The target is a TonB C-terminal domain-containing protein from Burkholderiales.

Target sequence: MNRRTLCCTLAAAALLGGWSTGAIAGDAIDARAHFAHAVYSGSPDWVHDRQPQPLLRAVVVLRIRLHGDALRAEVMRYNDEQPEMLARALETVKRVRASDLPPEVRQRLTREGVIETWLFDRDGSFQVRTLAKPQRSA

Starting binder sequence: SLEEEFQKFLRFIIEILDAFEESGDDEYFEEEAEWFLELYYEYFSENNSGEEADEFLEYAVEYLSKEYPGYGDRFEKIFEKIRNR

The predicted pose of the binder on its target:
Amino acid sequence: MNRRTLCCTLAAAALLGGWSTGAIAGDAIDARAHFAHAVYSGSPDWVHDRQPQPLLRAVVVLRIRLHGDALRAEVMRYNDEQPEMLARALETVKRVRASDLPPEVRQRLTREGVIETWLFDRDGSFQVRTLAKPQRSA
Amino acid sequence: SLEEEFQKFLRFIIEILDAFEESGDDEYFEEEAEWFLELYYEYFSENNSGEEADEFLEYAVEYLSKEYPGYGDRFEKIFEKIRNR
């Protein structure tokens, strides 16, 4: 992939334009889980299976929308001292095949989008918050 | 100091929660808040003590309730959920 992510960070930022106001919380959670699994399926060698570390290397928060057949990510938060982690989060979105998503998930991504948090460990592997391993697995 | 560590982690949590507050979805906000609060609760349990982890949660509920005045009841519920595990 030859996409540079630096342009995305210059697009700022605090704008909420284009978002639908009719979001249904339960439905957004379901689409969030389906999208999160798709992220893992597209980038399995960057996903770790350990407990998330409390002192994370970086956190990236993206808002994901489907525009036609293209998934687009708006950067809501990132660590500007860790630009490689932002680039990796954006790449994992690019690796998701929108055609693999169920129609109802695609519709919710088009209408409302989802917000997801990438939790990067020190070695650059990640989990997303929606699927992160539980803190107390006794 | 211990309070300075609490504030450092809470400032980090606030930067994340601001993004979710902007979404207007209270369930997203609650889920992110609970997950990070439990993450740091376990951190203090392992690296300090169970007493200091409880102090973190008590401090965090007050601090976050001031930062997000409309969410105080939600932080109280999160506190009880973490304590009751």

All structures and binding changes here are computed predictions for each variant, not measurements.

The first mutant is E32T. In the binder's second helix, E32 forms salt bridges with the target's R32 and R129 and a hydrogen bond with its T117. With E32T, the modelled complex stays about as stable as before. Threonine hydrogen-bonds to R129, the binder shifts, and its Y28 picks up hydrogen bonds to T117, which may offset the lost charge pairs. The parent sequence, meaning the best design so far, is unchanged.

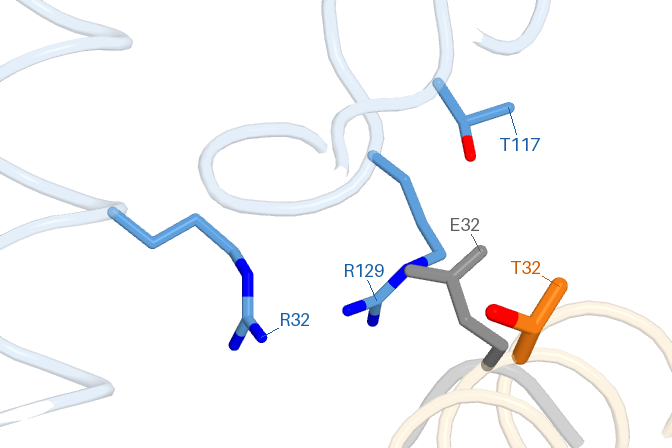
E32T near the target's R32, T117 and R129, with the old side chain gray, the new one orange and target residues blue. These views use one predicted model apiece and draw its polar contacts as dashes; the discussion ignores those that don't recur across predictions.

Next comes F9D/D25M/E31Y. F9, in the first helix, rests on the target's L55, the loop residue D25 has no lasting contact, and E31 pairs with the target's R129. Predicted binding by this mutant falls far below that of the parent sequence, and no reliable pose emerges. Placing a charge against leucine and removing a salt bridge are both plausible costs, but cannot be separated.

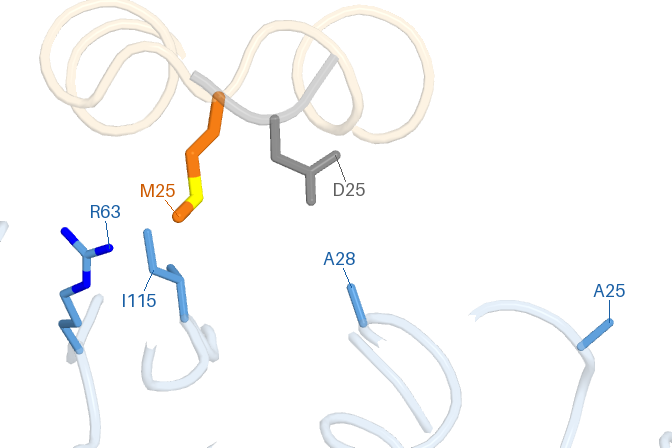
D25M beside the target's A25, A28, R63 and I115.

L39M alters a second-helix leucine lying against the target's P54. Where this change is made, predicted affinity is preserved. Methionine keeps the proline contact, so one flexible nonpolar side chain can apparently stand in for another. The parent sequence retains leucine.

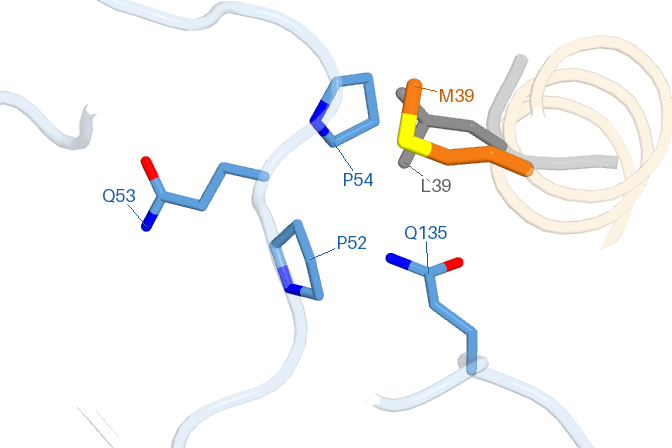
L39M with the target's P52, Q53, P54 and Q135.

In F12N/E32S/E38T, the original residues touch the target at V59 (F12), at R32, T117 and R129 (E32), and at Q135 (E38). Owing to these changes, the modelled complex weakens. The binder shifts, N12 and S32 only graze the target's L56 and R129 respectively, and T38 makes no consistent contact. Thinning several contacts at once probably explains the loss.

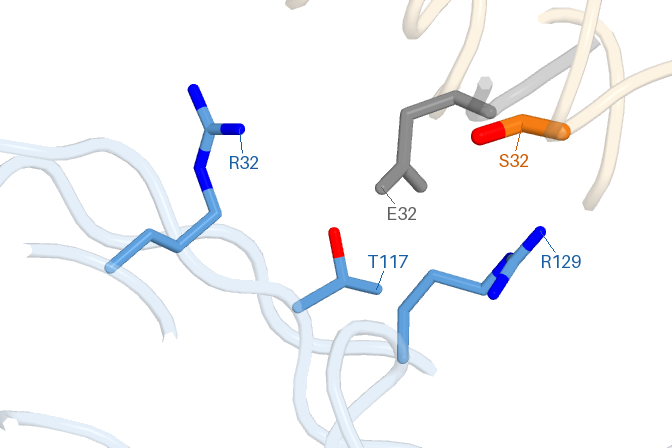
E32S with the target's R32, T117 and R129.

F9Y/I16A/Y28F replaces residues that lie against the target's L55, V59 and R32, in that order. Computed binding resembles that of the parent sequence. Y9 covers the target's P54 as well as L55, A16 scarcely reaches V59 and V61, and F28 moves onto A28 and I29. Gains and losses may cancel, and none of the changes is kept.

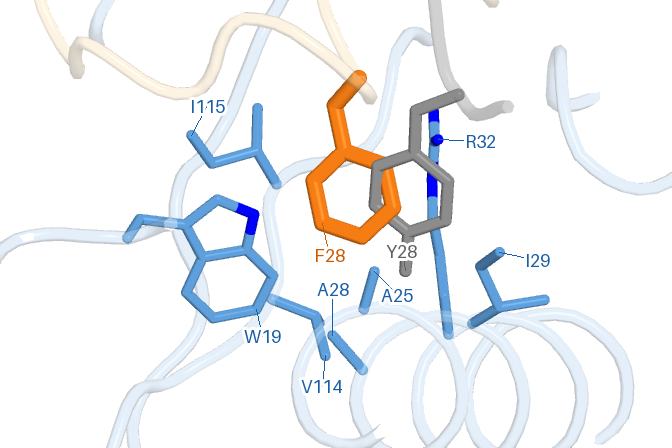
Y28F among target residues including A28, I29, R32 and I115.

F36V shortens a second-helix side chain that sits on L119, in a target strand. With this change, predicted affinity drops steeply. Valine has no stable contact, the pose moves, and the binder's E31 and W35 lose their holds on the target's R129 and P52. A short, β-branched residue may support this helix poorly, disturbing its neighbors too.

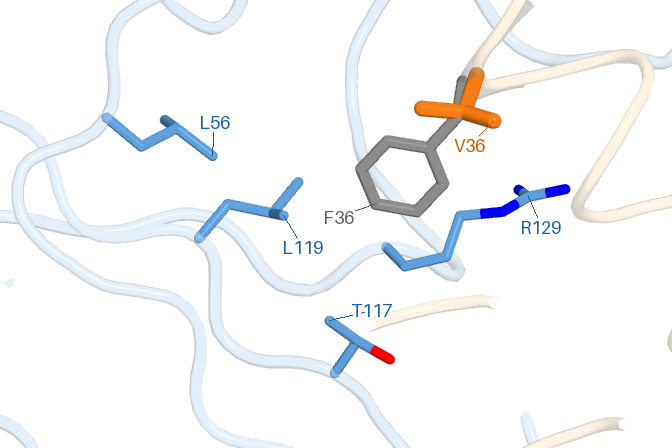
F36V with the target's L56, T117, L119 and R129.

L39I/Y40F/Y41H changes consecutive residues, of which L39 and Y40 touch the target's P54 and Y41 its R136. The modelled complex becomes much weaker. In a shifted pose, I39 meets the target's Q135, while F40 and H41 lose steady contact. Letting go of the P54 loop is a likely cost, though no single change can be blamed.

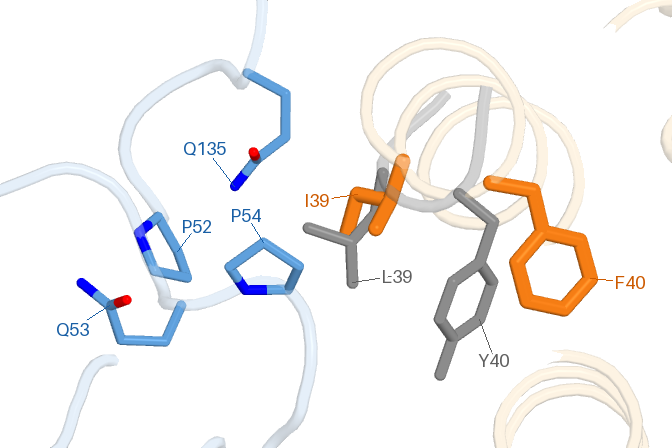
L39I and Y40F with the target's P52, Q53, P54 and Q135.

In E15R/Y28V/E42P, the outgoing E15 forms a salt bridge with the target's R77, Y28 touches its R32, and E42 its Q135 and R136. Predicted binding trails the parent sequence by a wide margin, and the binder cannot be placed with confidence. Arginine could repel R77, and proline could disrupt the second helix.

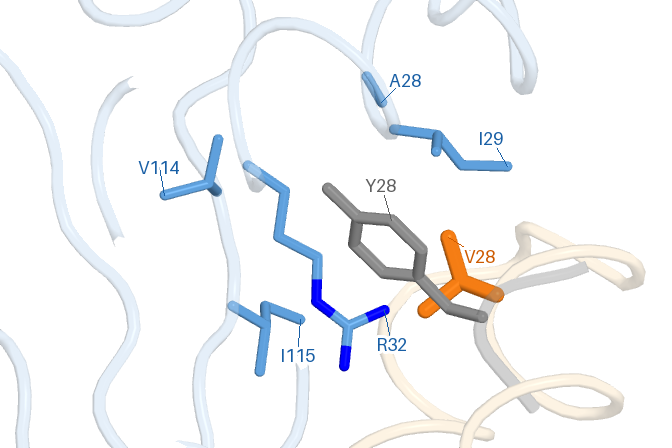
Y28V, laid onto the parent's pose, near the target's A28, I29, R32, V114 and I115.

E15Q takes the charge off the first-helix residue that pairs with the target's R77. Here, predicted affinity holds level. Glutamine merely brushes the target's V59, R77, Y78 and N79, suggesting that the salt bridge contributes little overall. The change is not adopted.

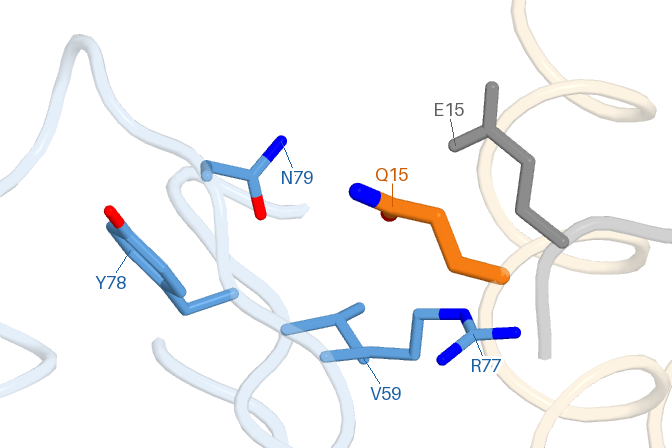
E15Q with the target's V59, R77, Y78 and N79.

Next is I16A/W35F/L39S. I16 touches the target's V59 and L39 its P54, while W35 spans its P52, L119, R129 and A132. Together, these changes weaken the modelled complex. A16 hardly reaches the target's V61, S39 stays on P54, and F35 trades P52 for K133 and P134. All are smaller side chains, so reduced nonpolar burial is a reasonable explanation.

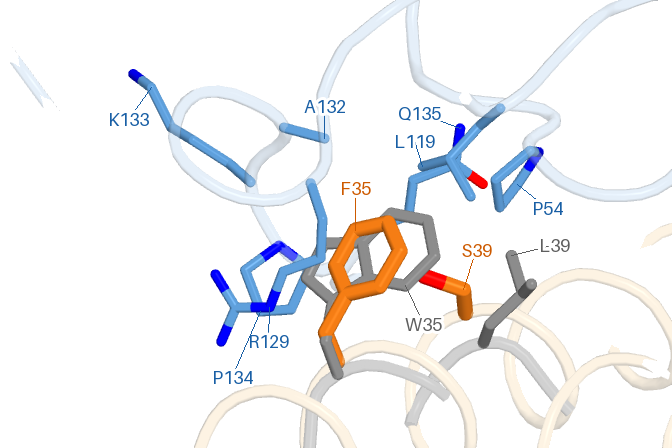
W35F and L39S among target residues including P54, L119, R129 and A132.

E15I puts a nonpolar residue in place of the glutamate paired with the target's R77. Predicted binding by this mutant far surpasses that of the parent sequence. Isoleucine packs against the target's V59 and R77, while the binder's F12 gains contacts with L56 and A58, and its I16 with T117. Since glutamine made little difference, the gain probably comes from covering valine and arginine's aliphatic stem with a hydrophobic group. E15I joins the parent sequence.

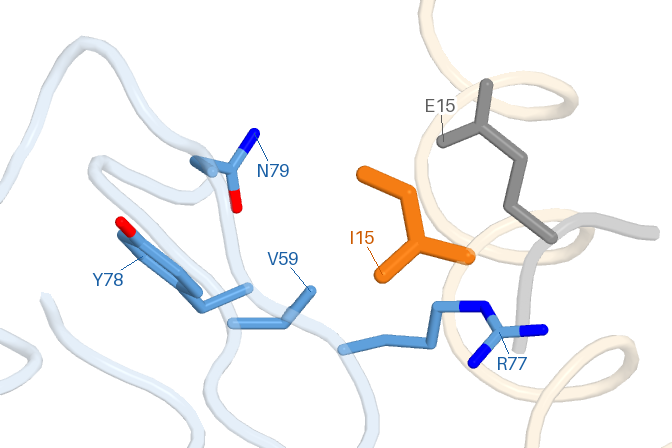
E15I with the target's V59, R77, Y78 and N79.

I16M changes the next residue along, now resting on the target's V59 and T117. Where I16M is made, predicted affinity slips. Methionine only skims the target's V61 and T117, and the binder's F36 loses contact with R129. Isoleucine's shape seems to fit this strand surface better, although alanine was tolerated in one earlier combination.

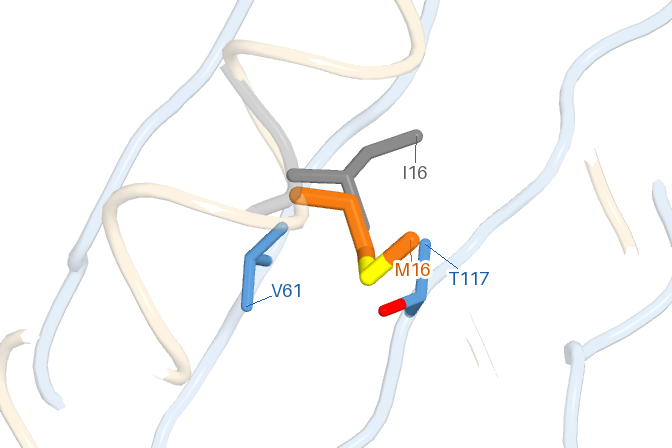
I16M with the target's V61 and T117, the old binder laid onto the new pose.

In the current parent, E22 touches the target's M76 and pairs with R77, F36 lies on its L119 and R129, and E46 has no regular partner. With E22Q/F36M/E46V, the modelled complex is about as strong as before. Q22 keeps M76 and hydrogen-bonds to R77, while M36 and V46 make no steady contact. Losing the F36 contacts therefore may not fully explain the earlier valine result; methionine's better fit to a helix could matter. The parent sequence stands.

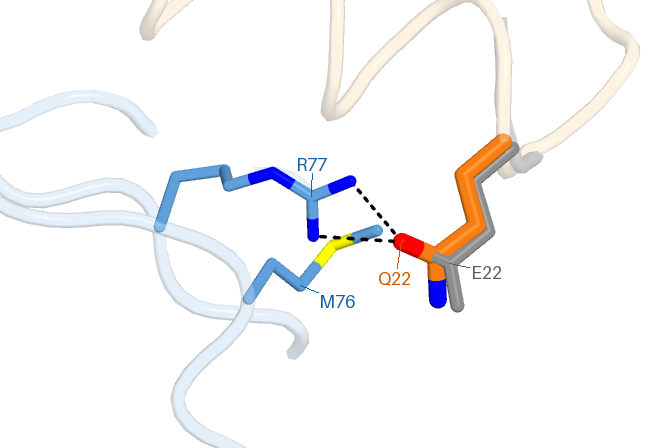
E22Q with the target's M76 and R77.

E22H/Y28F/E46Y alters E22 and E46 again, along with Y28, which touches the target's R32 and hydrogen-bonds to the backbone of its I115. Computed binding falls short of the parent's. H22 is barely in reach of M76 and R77, F28 turns to the target's A28 and I29 without the hydrogen bond, and Y46 finds no partner. Losing polar interactions at both 22 and 28 may be responsible.

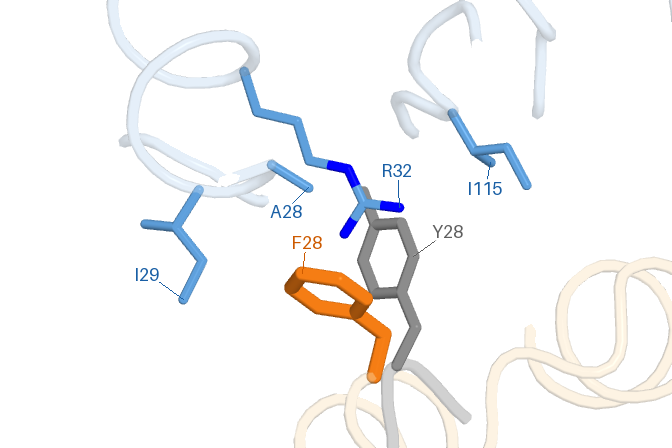
Y28F with the target's A28, I29, R32 and I115.

Y28E replaces that same tyrosine, with its contacts to the target's R32 and I115 backbone. With glutamate here, predicted affinity climbs. E28 forms a salt bridge with R32, and this charge pairing apparently outweighs the lost ring and hydrogen bond. Y28E is carried forward alongside E15I.

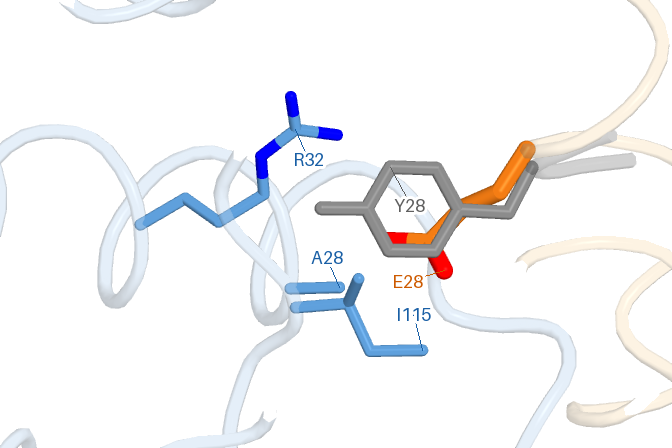
Y28E with the target's A28, R32 and I115.

W35F is now made alone, at the tryptophan spanning the target's P52, L119, R129 and A132. Owing to W35F, the modelled complex weakens. Phenylalanine keeps R129 and A132 but loses P52 and L119, so the larger indole seems necessary to bridge this site. The parent sequence keeps tryptophan.

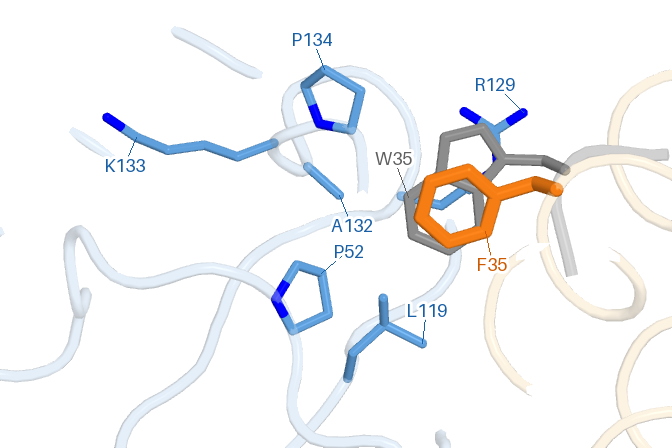
W35F among target residues including P52, L119, R129 and A132.

In K8I/F12N/A60I, neither K8 in the first helix nor A60 in the third has a lasting target contact, while F12 lies on the target's L56, A58 and V59. Predicted binding exceeds that of the parent sequence. I8 settles on the target's L55, N12 hydrogen-bonds to the L56 backbone while still touching V59, and I60 makes no steady contact. The new packing and hydrogen bond may both help, but neither is tested alone, and F12N also appeared in a mutant predicted to be weaker. All three changes are kept.

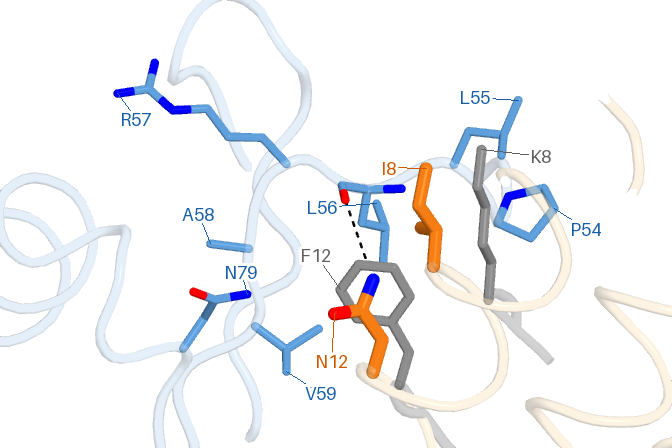
F12N and K8I among target residues including L55, L56, A58 and V59.

The best design overall is K8I/F12N/E15I/Y28E/A60I, predicted to bind far better than the starting binder, with a confidently modelled interface.

Final sequence: SLEEEFQIFLRNIIIILDAFEESGDDEEFEEEAEWFLELYYEYFSENNSGEEADEFLEYIVEYLSKEYPGYGDRFEKIFEKIRNR

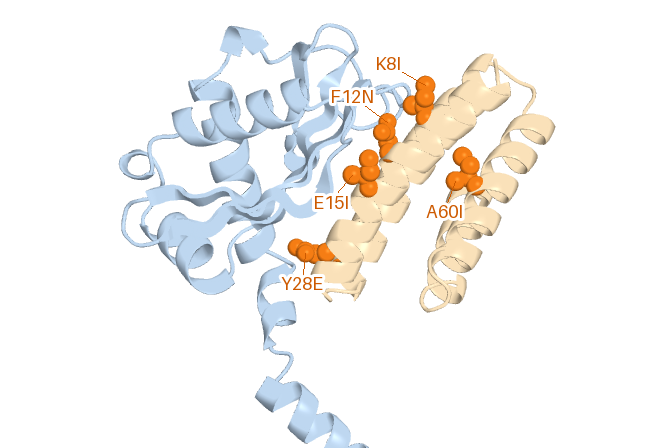
The final complex, with the target pale blue, the binder pale orange and the side chains that differ from the start as orange spheres.

Against this target, the predictions favor nonpolar packing along the binder's first two helices. Isoleucine at 15, over the target's V59 and R77, gives the clearest gain, and isoleucine also suits 16. Tryptophan at 35 bridges the target's P52, L119, R129 and A132, with phenylalanine at 36 alongside. The target's P54 and L55 are covered by aromatics at 9, 40 and 43, leucine or methionine at 39, and isoleucine at 8, the last favored in combination with asparagine at 12.

Acidic or hydrogen-bonding side chains suit binder positions 22 and 32, which face target arginines. Glutamate is favored at 28, although its salt bridge to the target's R32 is not among the final model's contacts. The predictions argue against methionine at 16, phenylalanine at 35 and especially valine at 36. Aspartate at 9, arginine at 15, proline at 42 and changing 39 to 41 together also look risky, though each was tried only as part of a larger set of changes.